A phenylalanine on a loop of the target, a Rieske domain-containing protein from Alphaproteobacteria, was the landmark of this binding site. The binder was a 118-residue nanobody whose starting model gathered several side chains around that ring. Every structure and every effect on binding described here came from computational prediction, and none was measured.

Target sequence: MAWHAVAKAEDVAEGTVRAASAAGIMLALYRIDGAFYATSDVCTHAFALLSDGYLDGDCIECPIHQALFHVPTGEVRSEPASVPLKTYPIRLEGDTLMVEIAED

Starting nanobody: QVQLQESGGGLVQAGGSLRLSCAGSGRSLSTFALAWFRQAPGKEREFVSSISPSGRTLVYRDSVKGRFTIARDNAANAVYLQMNSLKPEDTAVYYCAAFDPRTARVYWGQGTQVTVSS

Residues are numbered sequentially along each chain, without an antibody numbering scheme. The phenylalanine, target F47, was surrounded by the binder's A33 and A35 in CDR1, F37 in the framework, S50 in CDR2, and A97 and F99 in CDR3. Nearby, binder V106 and W108 lay against target M26. Each variant was built on the best design up to that point, called the parent, and compared with it.

## F99->V

With F99->V, the nanobody was predicted to grip the target far worse. In the parent, this CDR3 phenylalanine rested against target V42 and F47, while the variant could not be placed on the target with confidence. Valine is much shorter and branches close to the backbone, so it probably could not cover the same hydrophobic surface. The substitution was dropped.

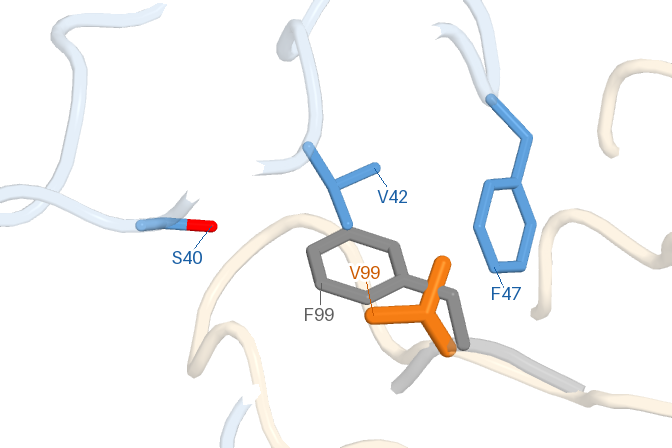
F99->V beside target S40, V42 and F47, with the old side chain in gray, the new one in orange and target residues in blue. These views use one predicted model apiece and draw its polar contacts as dashes; the text goes by what most predictions agree on, which may be fewer bonds.

## V59->S

Set against the parent, V59->S came out about equal in predicted binding. The CDR2 valine had leaned on target I64, whereas serine only grazed A46, I64 and H65. Elsewhere, binder T57 picked up a contact with target H45, and binder R105 formed a hydrogen bond to the backbone of target A23. Either these gains offset the loss or the I64 contact mattered little. The parent kept its valine.

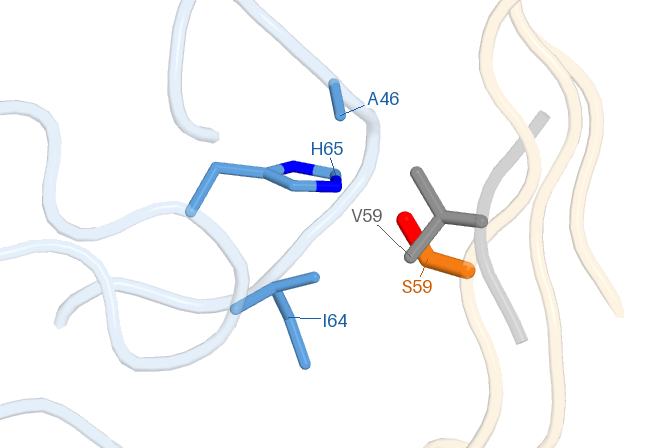
V59->S with target A46, I64 and H65.

## V106->M

The computed binding call for V106->M was a large weakening. This CDR3 valine had made a backbone-to-backbone hydrogen bond with target G24 while its side chain met M26. With methionine, no reliable bound arrangement emerged. A backbone bond holds the chains close together, which may have left too little room for a longer side chain. Valine stayed.

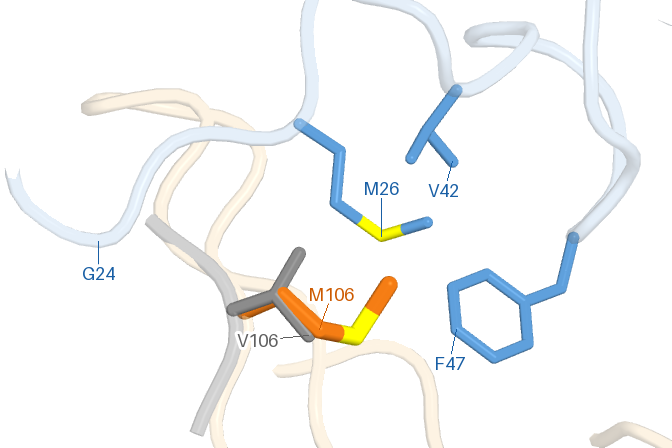
V106->M among target G24, M26, V42 and F47.

## A97->P

According to the prediction, A97->P made the binder better at holding the target. Both alanine and proline, at the base of CDR3, touched target F47. Further along the loop, binder R105 gained hydrogen bonds to the backbone of target A23 and A102.

Proline offers more nonpolar surface to an aromatic ring and restricts its own backbone, so it may have improved the fit or steadied CDR3. The A23 bond had also appeared with V59->S, without a net benefit. The P97 design became the parent.

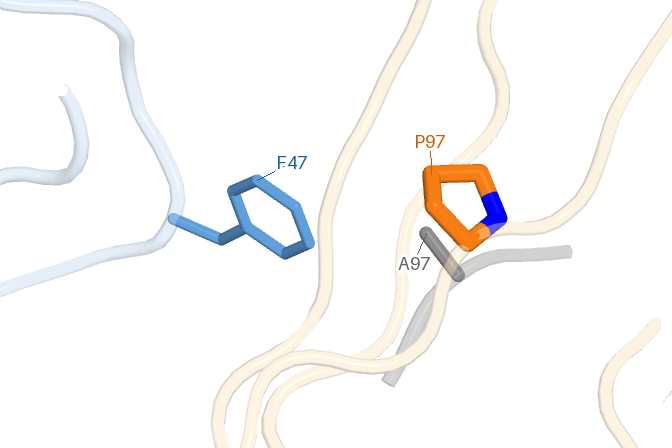
A97->P next to target F47.

## A104->S + V106->F

When A104->S + V106->F was modeled, the complex was greatly destabilized. Binder A104, in CDR3, had only brushed target G24, I25, S40, K86 and Y88, while V106 had supplied the G24 backbone bond and the M26 contact. The variant had no dependable position on the target. Given the methionine result, a bulky ring at 106 was the likelier culprit, although serine's share could not be separated. Neither substitution was kept.

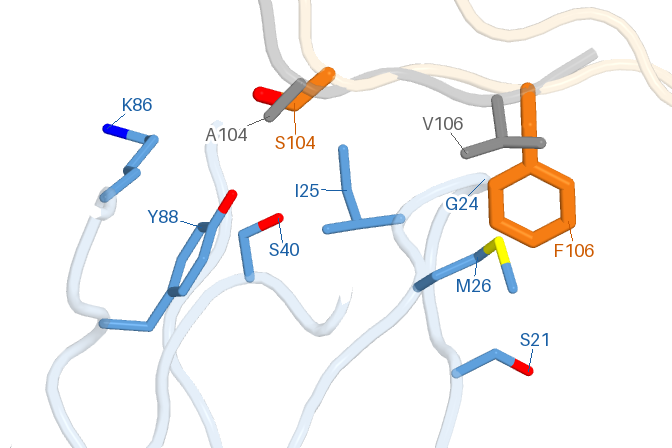
A104->S + V106->F with target G24, I25, M26, K86 and Y88.

## L34->P + S50->V

With L34->P + S50->V, the expected grip on the target was far worse. Binder L34, in CDR1, had been at the fringe of target F47. Binder S50 had both touched that residue and hydrogen-bonded to its backbone. No convincing complex was found for the variant.

Valine has no hydroxyl to offer a backbone, and proline could have distorted the segment carrying the binder's A33 and A35. Either might explain the result, and both were discarded.

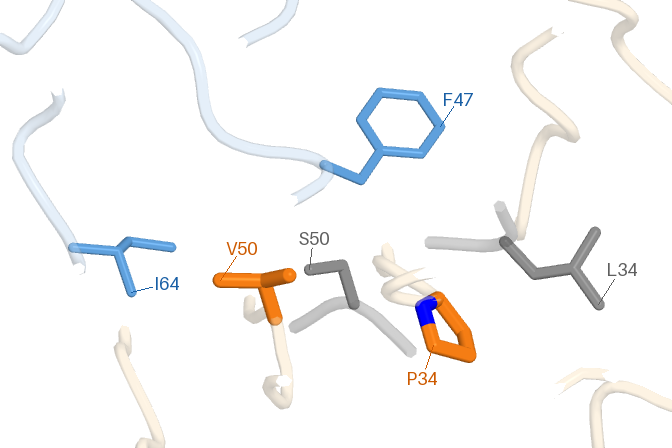
L34->P + S50->V near target F47 and I64.

## T31->N

Compared with the parent, T31->N was predicted to be roughly equivalent. Neither threonine nor asparagine at this CDR1 position made lasting contact with the target. Exchanging small polar residues away from the interface would be expected to do little, and the parent stood.

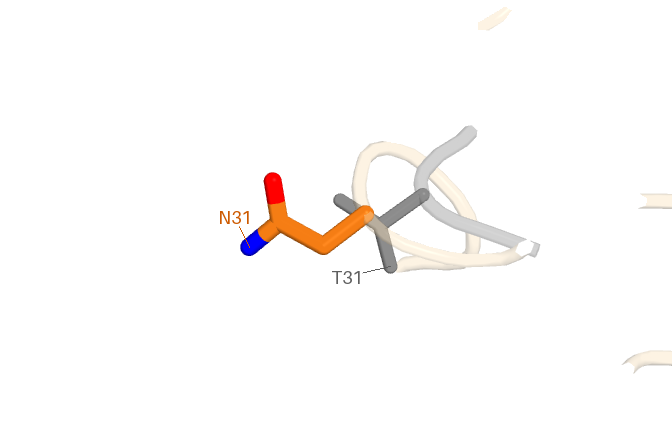
T31->N, with no target residue close enough to be drawn.

## S50->F

For S50->F, the computed call was much weaker binding. The serine had nestled against target F47 and bonded to its backbone, and with phenylalanine the model lost confidence in where the nanobody sat.

Adding a ring beside another ring can look attractive, but this one removed a hydroxyl and demanded much more space. Together with the valine-containing variant, it suggested that position 50 needed to be small and polar. Serine was retained.

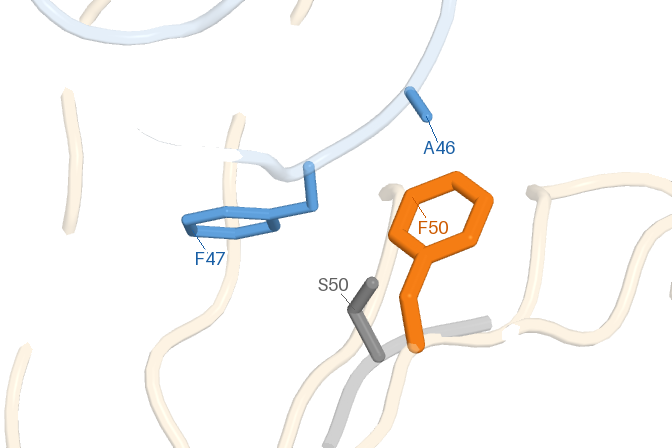
S50->F beside target A46 and F47.

## P97->T + R105->Y

The prediction made P97->T + R105->Y far worse at holding the target. Threonine still touched target F47, as proline had. In CDR3, the arginine had formed a salt bridge with target D104 and hydrogen bonds to the backbone of A23 and A102, besides lying against I25. Tyrosine preserved only the I25 contact, and a new contact between binder A104 and target K86 did not compensate.

Losing the positive charge was a plausible cause, but the helpful proline disappeared in the same step. The parent kept P97 and R105.

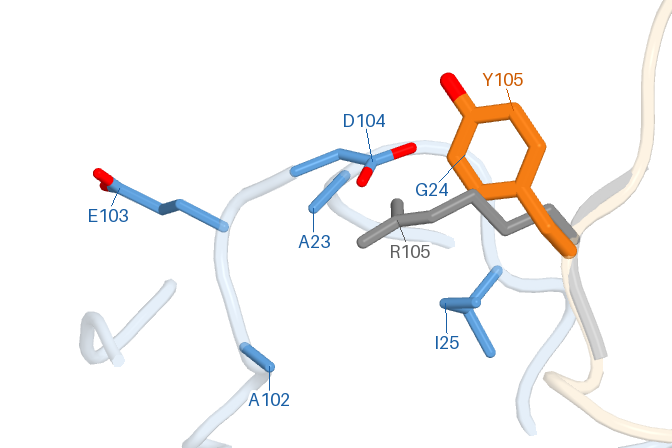
The R105->Y substitution with target A23, I25, A102 and D104.

## F99->M

Modeling F99->M destabilized the complex, though less severely than valine had at this position. Methionine reached target V42 and F47 just as phenylalanine did, so the identity of the neighbors did not explain the decline. A flexible chain may have supplied the reach without the flat, rigid face of a ring. It was not carried forward.

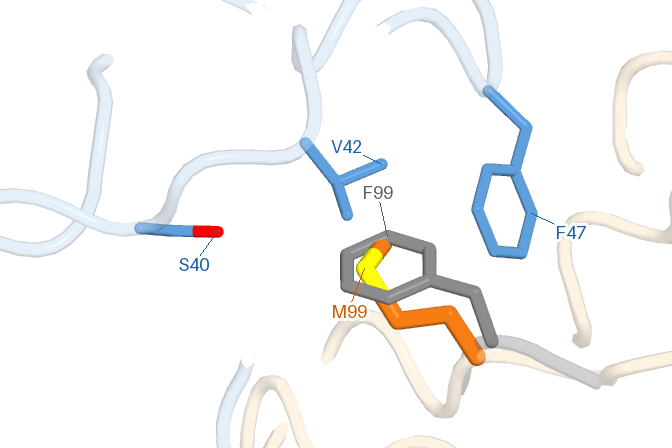
F99->M with target S40, V42 and F47.

## F99->H + V106->T

With F99->H + V106->T, the binder was predicted to grip the target better. Histidine maintained the contacts with target V42 and F47, and threonine maintained both the G24 backbone bond and the M26 contact.

Each substitution added polarity while roughly preserving shape: histidine is another flat ring, and threonine is close to valine in size and branching. That may explain why they fitted, but the unchanged contacts did not reveal the source of the gain, and neither was tested alone. Both entered the new parent.

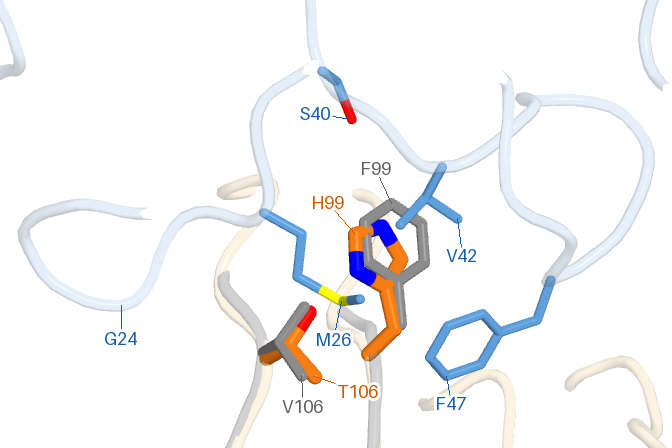
F99->H + V106->T with target G24, M26, V42 and F47.

## R105->K

Measured against the parent by computation alone, R105->K bound about equally well. Lysine preserved the salt bridge to target D104, the hydrogen bond to the A23 backbone and the contact with I25. It gave up the A102 bond and came to rest against G24. A long, positively charged side chain therefore seemed sufficient, and the A102 bond dispensable. With nothing gained, arginine stayed.

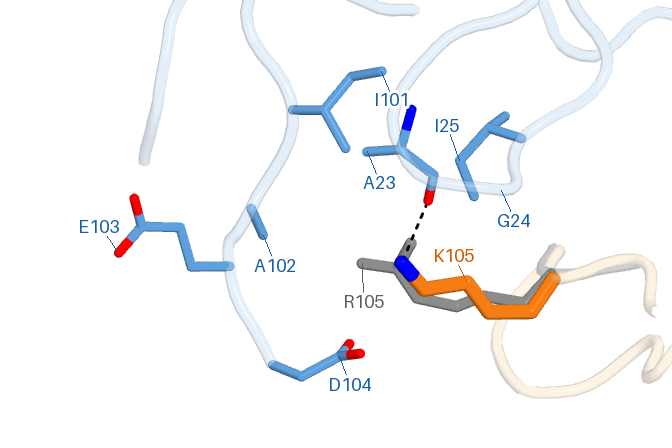
R105->K with target A23, G24, I25, A102 and D104.

## L34->R

The predicted binding call for L34->R was essentially unchanged. Arginine, like leucine, made only glancing contact with target F47. That so different a side chain had so little effect suggested that position 34 contributed little directly to the interface, although this said little about the nanobody's own stability. Leucine remained.

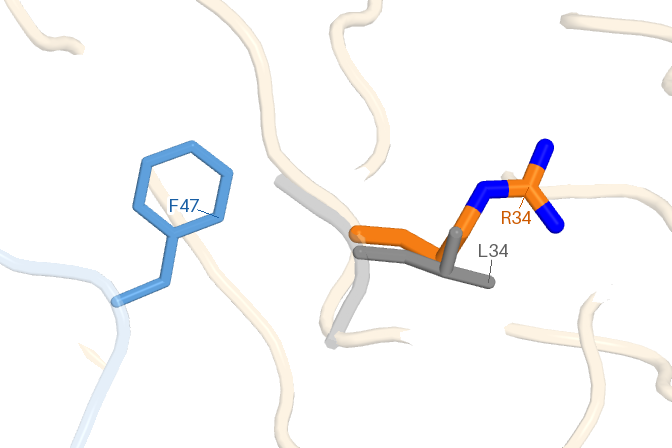
L34->R near target F47.

## T106->I

According to the prediction, T106->I left the binder far worse at holding the target. Isoleucine still met target M26 and now reached F47 too, but the backbone hydrogen bond with G24 was gone.

Isoleucine is only one carbon larger than the original valine, yet that bulk may have pushed the backbones apart. This reading fitted the whole series: valine and threonine were accommodated, while every variant with a larger residue here fared badly. Threonine was kept.

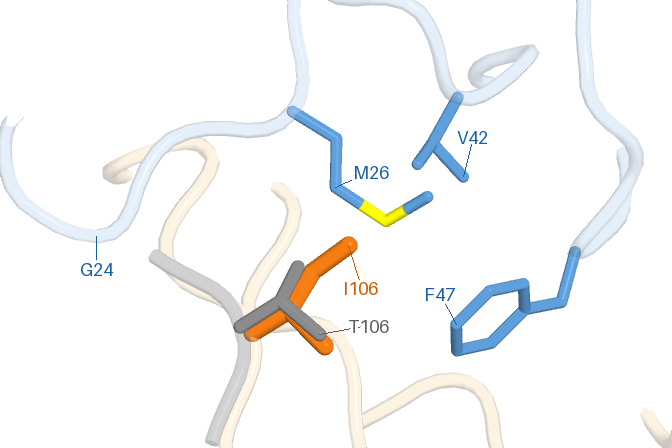
T106->I among target G24, M26, V42 and F47.

## A104->L

When A104->L was modeled, the complex was stabilized. The binder's alanine had only skimmed target G24, I25, K86 and Y88, whereas leucine settled against K86. Lysine carries a stretch of hydrocarbon below its charged tip, and the longer nonpolar side chain probably took advantage of that surface. This variant became the parent.

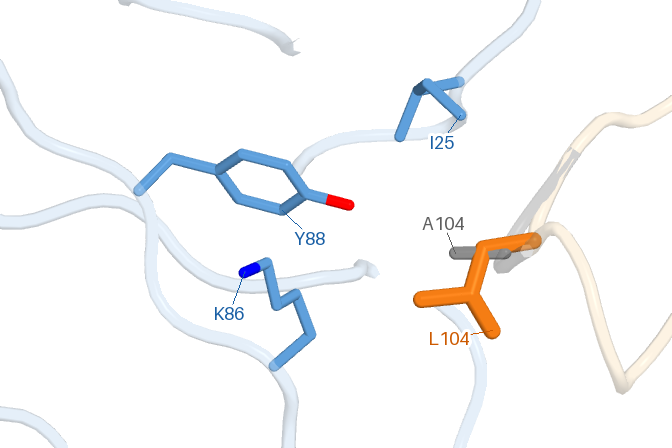
A104->L with target I25, K86 and Y88.

## L34->F + R105->P

With L34->F + R105->P, the expected grip was worse. Phenylalanine at 34 remained marginal to target F47, as leucine had been. Proline at 105 lost the salt bridge to target D104 and made only faint contact with G24 and I25.

Since position 34 had tolerated arginine, the lost charge or a backbone constraint beside binder T106 seemed the likelier cause, though the pair left this unproven. Neither substitution was adopted.

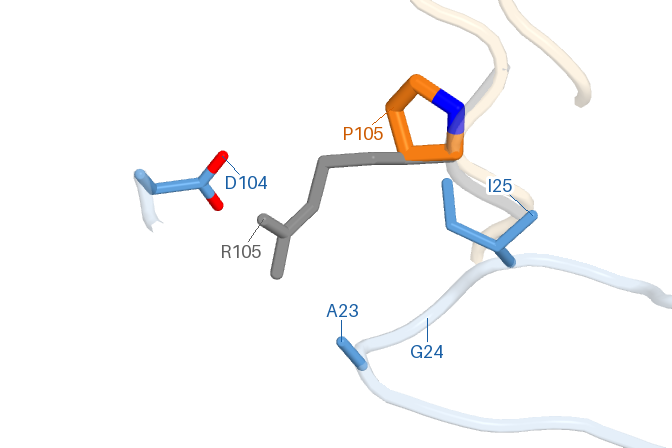
The R105->P substitution with target A23, G24, I25 and D104.

## The resulting design

The best design overall carried A97->P + F99->H + A104->L + V106->T, all in CDR3. It was predicted to bind far better than the starting nanobody, with a confidently modeled interface.

Final nanobody: QVQLQESGGGLVQAGGSLRLSCAGSGRSLSTFALAWFRQAPGKEREFVSSISPSGRTLVYRDSVKGRFTIARDNAANAVYLQMNSLKPEDTAVYYCPAHDPRTLRTYWGQGTQVTVSS

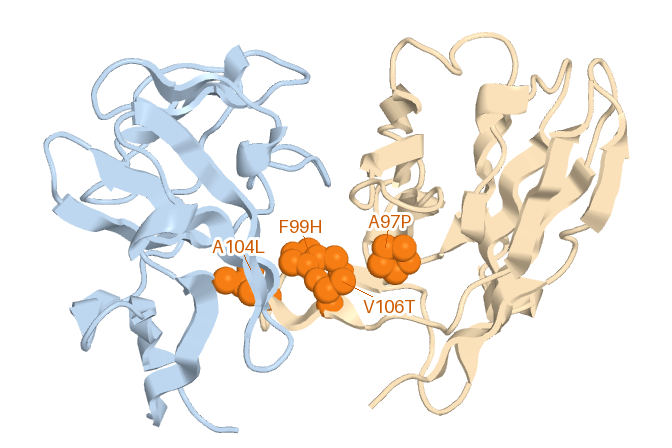
The whole final complex, with the target in pale blue, the binder in pale orange and side chains that differ from the start as orange spheres.

The predictions favored a close-fitting pocket around target F47. Binder A33, A35 and F37 lined it, though they were never varied. Within it, the preferences were a small, hydrogen-bonding serine at 50, proline at 97, and a flat ring at 99 that also reached target V42.

Further along CDR3, they favored leucine at 104 against target K86, a positive charge at 105 facing target D104, and a compact, branched residue at 106 that met M26 while preserving the backbone bond to G24. The best combination paired H99 with T106. Binder positions 31 and 59 accepted the substitutions tried, and 34 accepted arginine.

By the same predictions, the things to avoid were anything larger than valine or threonine at 106, a bulky hydrophobic residue at 50 and loss of the ring at 99. Removing the charge at 105 also looked costly, although it was only tested alongside other substitutions.